# Mutating a minibinder against a DUF3303 domain-containing protein

The target is a DUF3303 domain-containing protein from a Deltaproteobacteria bacterium.

Target sequence: MLFMNICTWPIENQRKVEEKWRKWKWPPGVEVLFEFTDLQGGRSFNVIKTDMKGLIATRSDWIDLVKFETFPVYPIGVSKHLARKYYG

Starting binder sequence: MKKYSPDDPEFRDAARAALDFVKALVKAGKISDARPYFYPSKKTGILRALLVPRDSGYTKADVEAYKERLD

Predicted structure:
Amino acid sequence: MLFMNICTWPIENQRKVEEKWRKWKWPPGVEVLFEFTDLQGGRSFNVIKTDMKGLIATRSDWIDLVKFETFPVYPIGVSKHLARKYYG
Amino acid sequence: MKKYSPDDPEFRDAARAALDFVKALVKAGKISDARPYFYPSKKTGILRALLVPRDSGYTKADVEAYKERLD
Repeated sequence: MLFMNICTWPIENQRKVEEKWRKWKWPPGVEVLFEFTDLQGGRSFNVIKTDMKGLIATRSDWIDLVKFETFPVYPIGVSKHLARKYYG
Repeated sequence: MKKYSPDDPEFRDAARAALDFVKALVKAGKISDARPYFYPSKKTGILRALLVPRDSGYTKADVEAYKERLD
């Protein structure tokens, strides 16, 4: 299933988030379509294909720094092409 | 997970599809209008974008410097 994550953090934590991001790896079994970051800081976005175990692992790694808003998404139009490429 | 190189012919198609998600988020009011700068991660090959606010004064050098900081 595809999930969009909208991730936010207080801007005073920006460098701490960046440091952790550079060292962090997506949990096994999580397929990442893309990762977007706001150049001004304080937020990022991603779309992943995973199950509930992968969602929990991802959110748990960041629970101390980053707020997650997570919801299912369905590919349409050009985004359907990308989803077919990643997921068959 | 799909890994891209900068020369991958599929990279532009992947970025175009990812742009539809950005546009949907703008329409839904989840993010402000911004111009995405697409690139593949050096370490993972994952499709990434830096979202550059429109009319912000950020230069290509600013974008590249931030990109390097994330990799």

Every structure and effect described here comes from comparing computed models, not from measurement.

## M1Q and S32T

With M1Q and S32T, the design is expected to be a stronger binder. The binder's first residue, Met1, rests against target Val32. Gln1 keeps that contact, reaches target Glu31 and hydrogen-bonds to the Val32 backbone, which a methionine side chain is poorly equipped to do. Loop position 32 only grazes target Arg43 as either serine or threonine. The new hydrogen bond is a plausible source of the gain, although the mutations are not tested separately. This variant becomes the parent sequence.

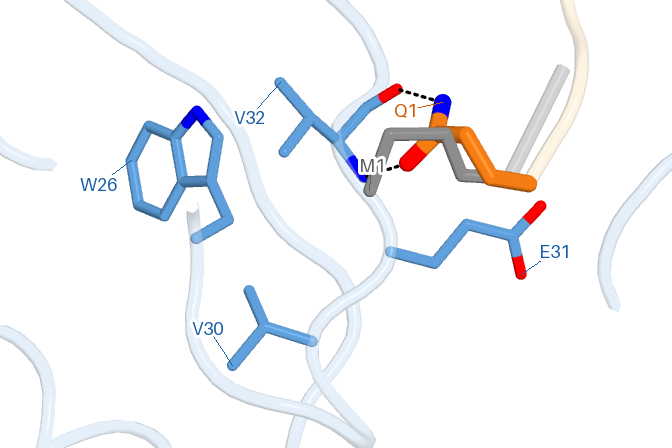
M1Q is shown near target Trp26, Val30, Glu31 and Val32, with the old side chain gray, the new one orange and target residues blue. Each close-up shows one of several predicted models, with close polar atoms joined by dashes; the discussion ignores those that don't recur across predictions.

## Q1P and R69Q

Computed binding drops sharply with Q1P and R69Q. Pro1 gives up all the steady contacts of Gln1. In the binder's second helix, Arg69 forms a salt bridge with target Glu18 and hydrogen-bonds through its backbone to target Arg22, whereas the shorter, neutral Gln69 merely brushes Arg22. Two separate sites are lost at once, so either could account for the decline. The parent sequence is kept.

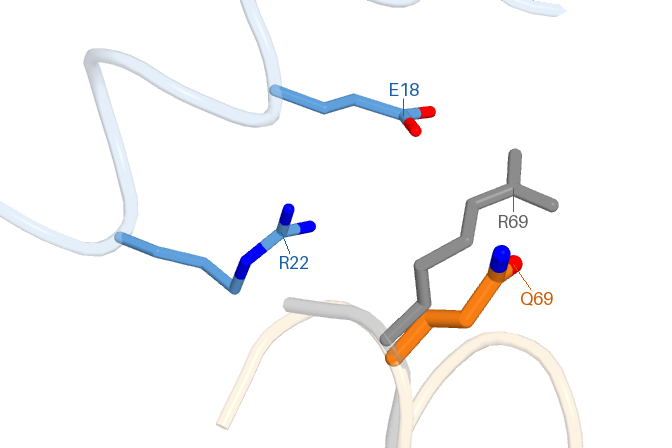
R69Q is shown with target Glu18 and Arg22.

## L51K and Y66P

The pair L51K and Y66P is expected to hurt badly, and no reliable bound arrangement emerges. In the parent sequence, Leu51 lies on the binder's second strand, pairing its backbone with target Thr37 and Leu39 while its side chain meets target Phe36 and Phe45. Lysine would bring a charge into this aromatic patch. Proline would remove the contacts of Tyr66, including hydrogen bonds to target Gln14 and Glu18, and could distort the second helix. Neither is retained.

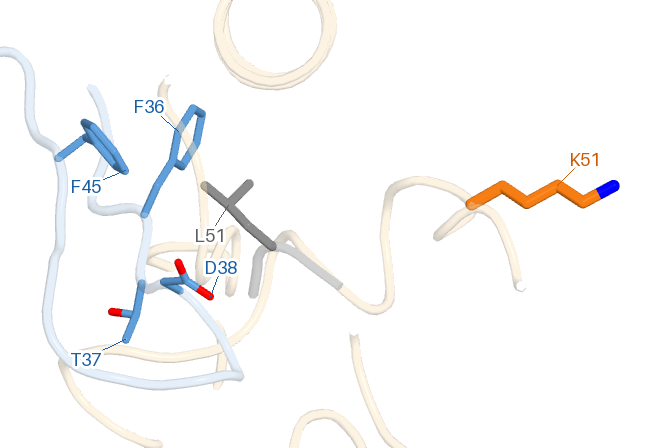
L51K, laid onto the parent's pose, is shown with target Phe36, Thr37, Asp38 and Phe45.

## D13E and L47W

A much weaker binder is predicted for D13E with L47W, and its placement on the target is uncertain. Asp13, in the first helix, has no steady target contact in the parent sequence. Leu47, on the second strand, lies against target Phe34 and shares a backbone hydrogen bond with target Glu35. A bulky tryptophan may crowd this strand pairing, making L47W the likelier cause. The variant is set aside.

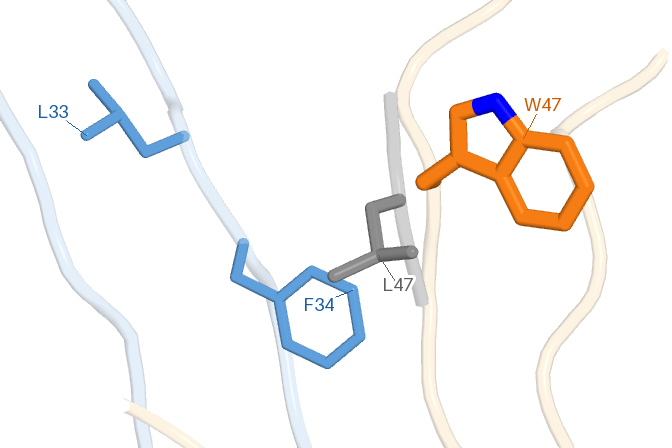
L47W is shown beside target Leu33 and Phe34.

## K43R and L50T

Computed binding goes up with K43R and L50T. From a binder loop, Lys43 hydrogen-bonds to the backbone of target Arg22. Arginine has more hydrogen-bond donors, and it engages the backbone of target Trp21 as well. On the second strand, position 50 shifts its contact from target Thr37 to Leu39, while binder Tyr66 trades its bond to target Gln14 for one to the Asp38 backbone. The added loop bond may contribute, but credit belongs to the pair, and both enter the parent sequence.

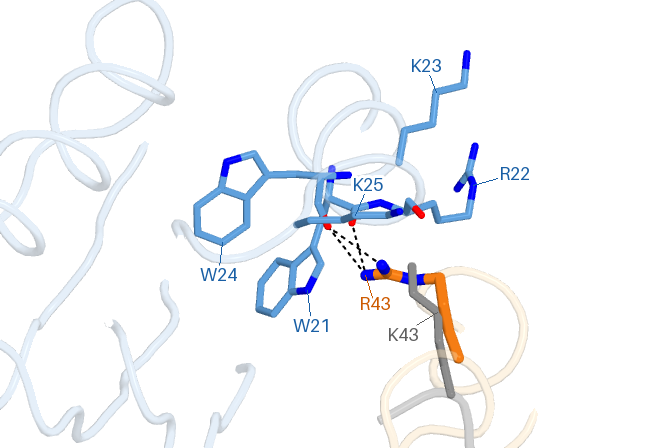
K43R is shown alongside target Trp21, Arg22, Lys23, Trp24 and Lys25.

## A14W and F21Y

Together, A14W and F21Y are expected to hurt considerably. Both lie in the first helix. Ala14 scarcely reaches target Tyr86, whereas Trp14 contacts target Leu33, Phe34, Leu82, Tyr86 and Tyr87. Tyr21 keeps the phenylalanine's contacts with target Met4, Phe34 and Val47, adds others, and hydrogen-bonds to the target's Tyr74 backbone. These richer contacts do not explain the loss. The extra bulk or a buried hydroxyl may carry a cost, and the parent sequence stands.

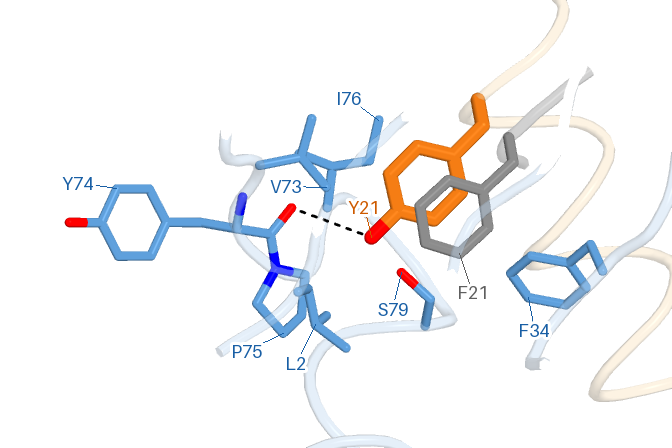
F21Y is shown among target Leu2, Phe34, Val73, Tyr74, Pro75, Ile76 and Ser79.

## Y4V and K30Y

With Y4V and K30Y, computed binding falls steeply and the model cannot place the binder with confidence. In the parent sequence, loop residue Lys30 touches target Ile6 and forms a salt bridge with target Glu69, a charge pairing that tyrosine cannot supply. Tyr4 makes no steady target contact, though it might support the binder's own structure. Neither mutation is carried forward.

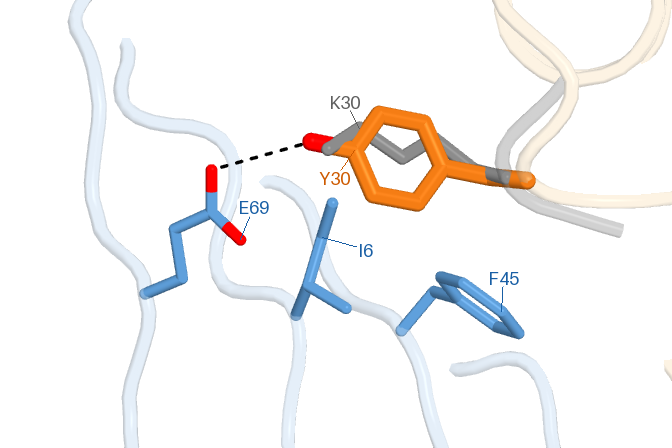
K30Y is shown with target Ile6, Phe45 and Glu69.

## V22L, I31A, T50V and D71E

The combination of V22L, I31A, T50V and D71E is expected to be a stronger binder. Leu22 in the first helix still meets target Phe36, Ala31 in the following loop still meets target Phe45, and Val50 still meets target Leu39. Glu71, at the binder's end, comes just within reach of target Arg22. Elsewhere, binder Leu51 regains contact with target Thr37, and binder Tyr66 recovers its bond to target Gln14.

Since the partners hardly change, a better fit is a reasonable inference: one side chain grows and another shrinks beside the target's phenylalanines, while valine offers Leu39 a methyl in place of a hydroxyl. All four mutations join the parent sequence.

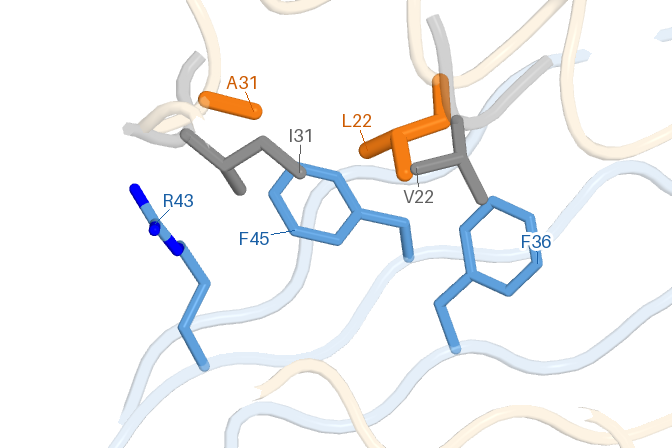
I31A and V22L are shown with target Phe36, Arg43 and Phe45.

## L25P and K30M

Computed binding goes down with L25P and K30M. Leu25, in the first helix, spans target Met4 and Phe45. Proline reaches only Met4 and tends to disrupt helices. Met30 still touches target Ile6 and lies against Glu69, but it has no charge for the salt bridge, and its backbone bond to target Arg43 apparently does not make up for the losses. The parent sequence is unchanged.

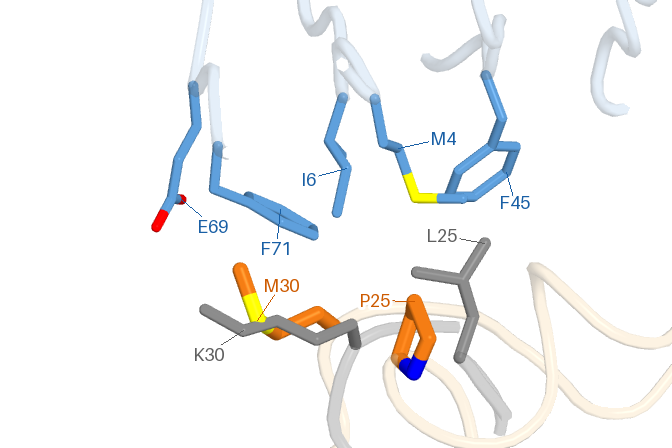
K30M and L25P are shown with target Met4, Ile6, Phe45, Glu69 and Phe71.

## E10L, I46M, L51V and R69Y

A far weaker binder is expected from E10L, I46M, L51V and R69Y. Leu10 touches target Tyr86 just as the glutamate does. On the second strand, Met46 keeps target Val32 but exchanges Glu35 for Trp26. Val51 preserves the backbone pairing, yet its shorter side chain keeps only target Phe36, losing Thr37 and Phe45. Tyr69 replaces the salt bridge to target Glu18 with a hydrogen bond. Thinner packing along the strand is a plausible cause, though unproven among so many changes. All four are dropped.

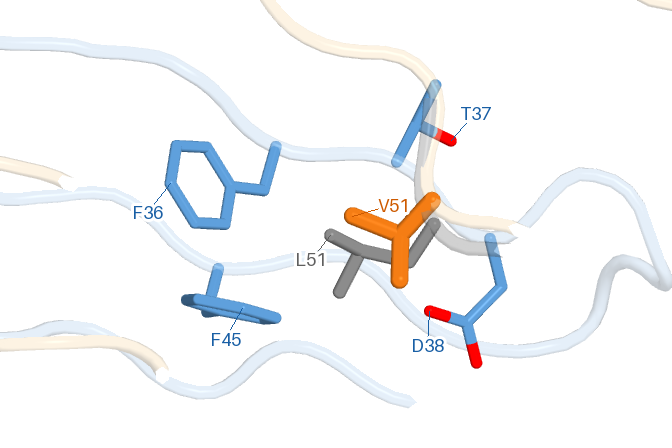
L51V is shown with target Phe36, Thr37, Asp38 and Phe45.

## P6A and D13E

Computed binding holds level with P6A and D13E. Loop position 6 has no steady target contact as either residue. Asp13 now lies against target Leu82 and Tyr86, and the longer glutamate adds a hydrogen bond to Tyr86 without evident benefit. That D13E is tolerated here points to L47W as the problem in their earlier pairing, although the parent sequence has since changed. Neither P6A nor D13E is adopted.

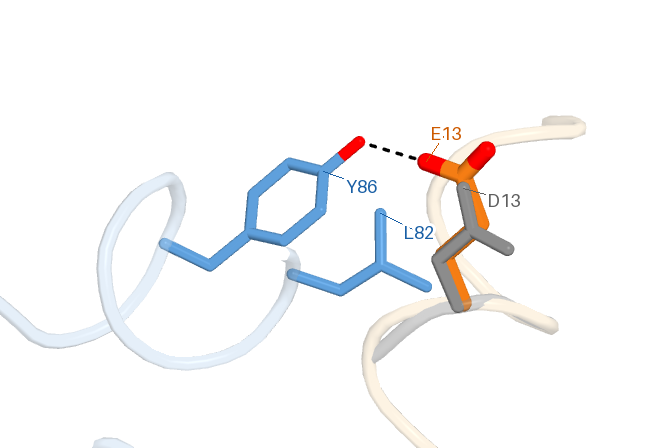
D13E is shown beside target Leu82 and Tyr86.

## K27A and Y66K

Little change in binding is expected from K27A with Y66K. Position 27, in the first helix, stays clear of the target. Lys66 loses the tyrosine's contacts with target Gln14, Thr37 and Asp38, but forms a salt bridge with target Glu18 and both touches Leu39 and bonds to its backbone. The two sets of interactions seem to be a fair exchange, so an aromatic ring appears dispensable here. The parent sequence stays.

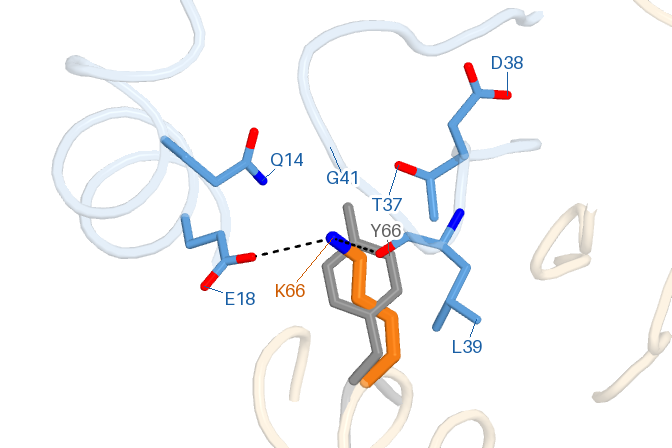
Y66K is shown with target Gln14, Glu18, Thr37, Asp38, Leu39 and Gly41.

## L25F and V50W

Enlarging two side chains through L25F and V50W is expected to hurt. Phe25 keeps target Met4 but leaves Phe45 for Val47 and Val73. Trp50 extends from target Leu39 across Thr37 and Asp38. Meanwhile, the first helix loses contacts, including binder Phe21 with target Met4 and binder Ala17 with target Ala83. The larger rings may nudge that helix out of position, and neither is kept.

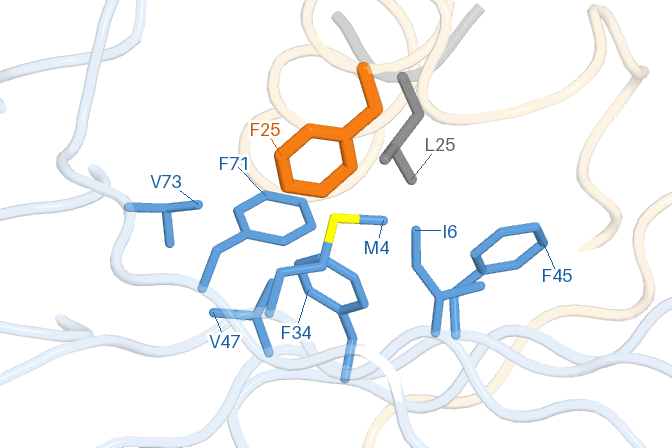
L25F is shown among target Met4, Ile6, Phe34, Phe45, Val47, Phe71 and Val73.

## L25K and R43V

The variant carrying L25K and R43V is expected to be a weaker binder. Lys25 touches target Met4 and Val73, bringing a charge to a nonpolar surface and losing Phe45. Val43 abandons the arginine's hydrogen bonds, which in this parent sequence reach the backbones of target Trp21, Arg22 and Trp24. Proline, phenylalanine and lysine at position 25 all lose Phe45, suggesting that leucine fits best, although each comes with a second mutation. The parent sequence is retained.

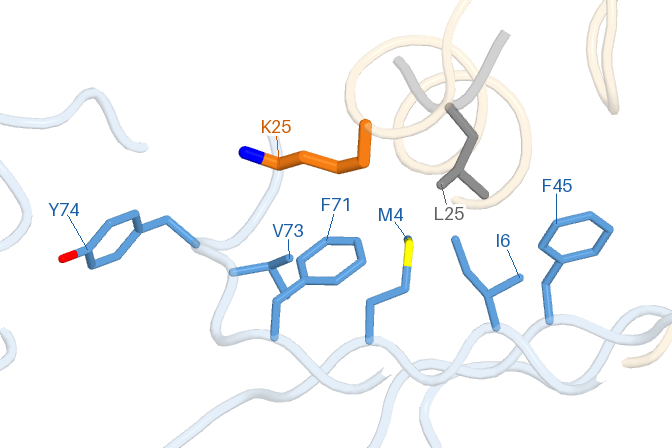
L25K is shown with target Met4, Ile6, Phe45, Phe71, Val73 and Tyr74.

## Q1T, E10M, R43W and L51Y

Computed binding plunges with Q1T, E10M, R43W and L51Y, leaving no trustworthy model of the complex. Judging from the parent sequence, Thr1 may be too short to bond to target Val32, and Met10 alters a contact with target Tyr86. Trp43 lacks arginine's array of donors, while Tyr51 may crowd target Phe36 and Phe45. The individual effects cannot be separated, and the variant is discarded.

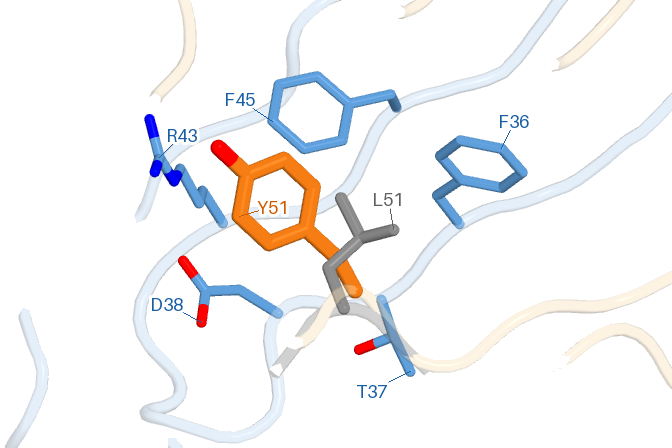
L51Y is shown with target Phe36, Thr37, Asp38, Arg43 and Phe45.

## Y4V, R16H, I46T and R48N

The set Y4V, R16H, I46T and R48N is expected to hurt severely. Val4 and His16 lose only glancing contacts, with target Tyr87 and Ser79 respectively. On the second strand, Thr46 keeps target Val32 but loses Glu35, and Asn48 gives up the salt bridge to that same glutamate. Losing this hold on Glu35 is a plausible explanation. However, Y4V appears in both this and an earlier much weaker prediction, so it may also contribute. The parent sequence remains.

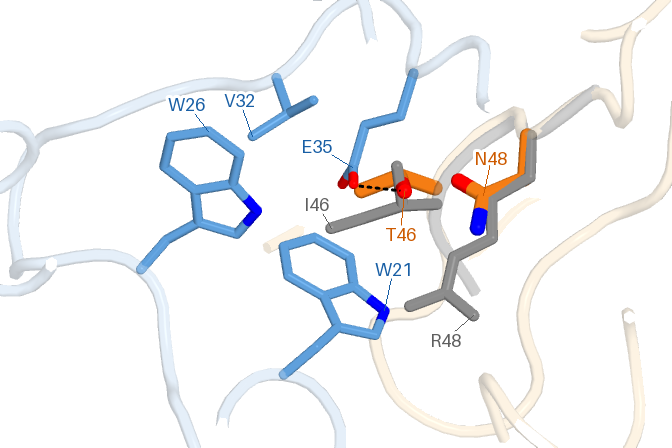
I46T and R48N are shown with target Trp21, Trp26, Val32 and Glu35.

## Y4F and R69Y

With Y4F and R69Y, computed binding is essentially unchanged. Phe4 loses a faint contact with target Tyr87 but keeps an aromatic ring. Tyr69 hydrogen-bonds to target Glu18 and preserves the backbone bond to target Arg22. It sacrifices the salt bridge but also removes a positive charge near target Arg15, and these effects may cancel. R69Y is therefore unlikely to explain by itself the earlier decline seen alongside E10L, I46M and L51V. The parent sequence is kept.

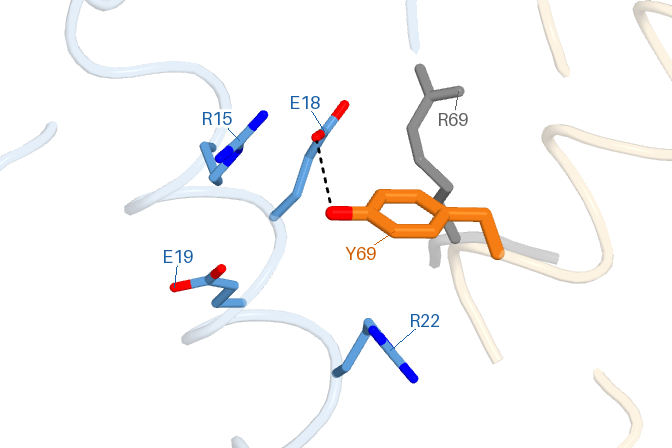
R69Y is shown with target Arg15, Glu18, Glu19 and Arg22.

## What the predictions favor for this target

The best design carries M1Q, V22L, I31A, S32T, K43R, L50V (by way of threonine) and D71E. It is expected to be a much stronger binder than the starting design, and its interface is modelled with confidence.

Final binder sequence: QKKYSPDDPEFRDAARAALDFLKALVKAGKATDARPYFYPSKRTGILRAVLVPRDSGYTKADVEAYKERLE

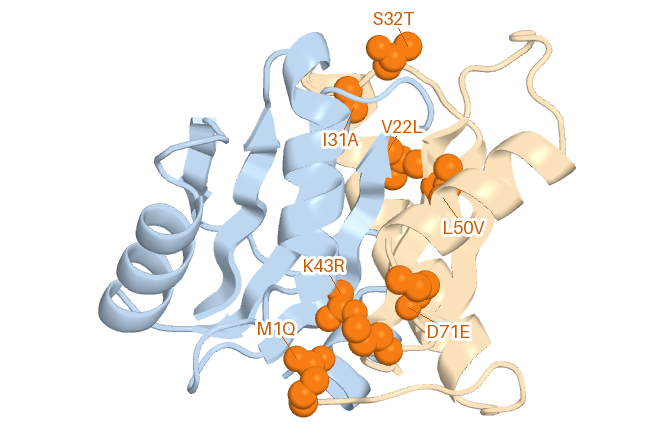
The final complex is shown with the target pale blue, the binder pale orange and side chains that differ from the start as orange spheres.

The predictions favor a binder strand that pairs through Leu47, Ala49 and Leu51 with the backbone of target Glu35, Thr37 and Leu39. Beside it, the target's Met4, Phe34, Phe36 and Phe45 appear to want closely fitted nonpolar side chains: phenylalanine at binder position 21 and leucine at 22, 25, 47 and 51. Small residues at 14, 31 and 50 complete the fit.

Around this core, the models favor long polar side chains. Binder Gln1 and Arg43 donate hydrogen bonds to the target backbone, while binder Lys30 and Arg48 pair with target Glu69 and Glu35. The second helix is more flexible in its needs, tolerating tyrosine or lysine at 66 and arginine or tyrosine at 69, provided it appears to keep a polar link to target Glu18.

Because mutations are always combined, the cautions are inferences: avoid proline in the contacting helices, charges in the nonpolar patch, oversized rings in the core, a shorter side chain at 51 and removal of the salt bridges at 30 and 48. Extra contacts alone do not raise predicted binding.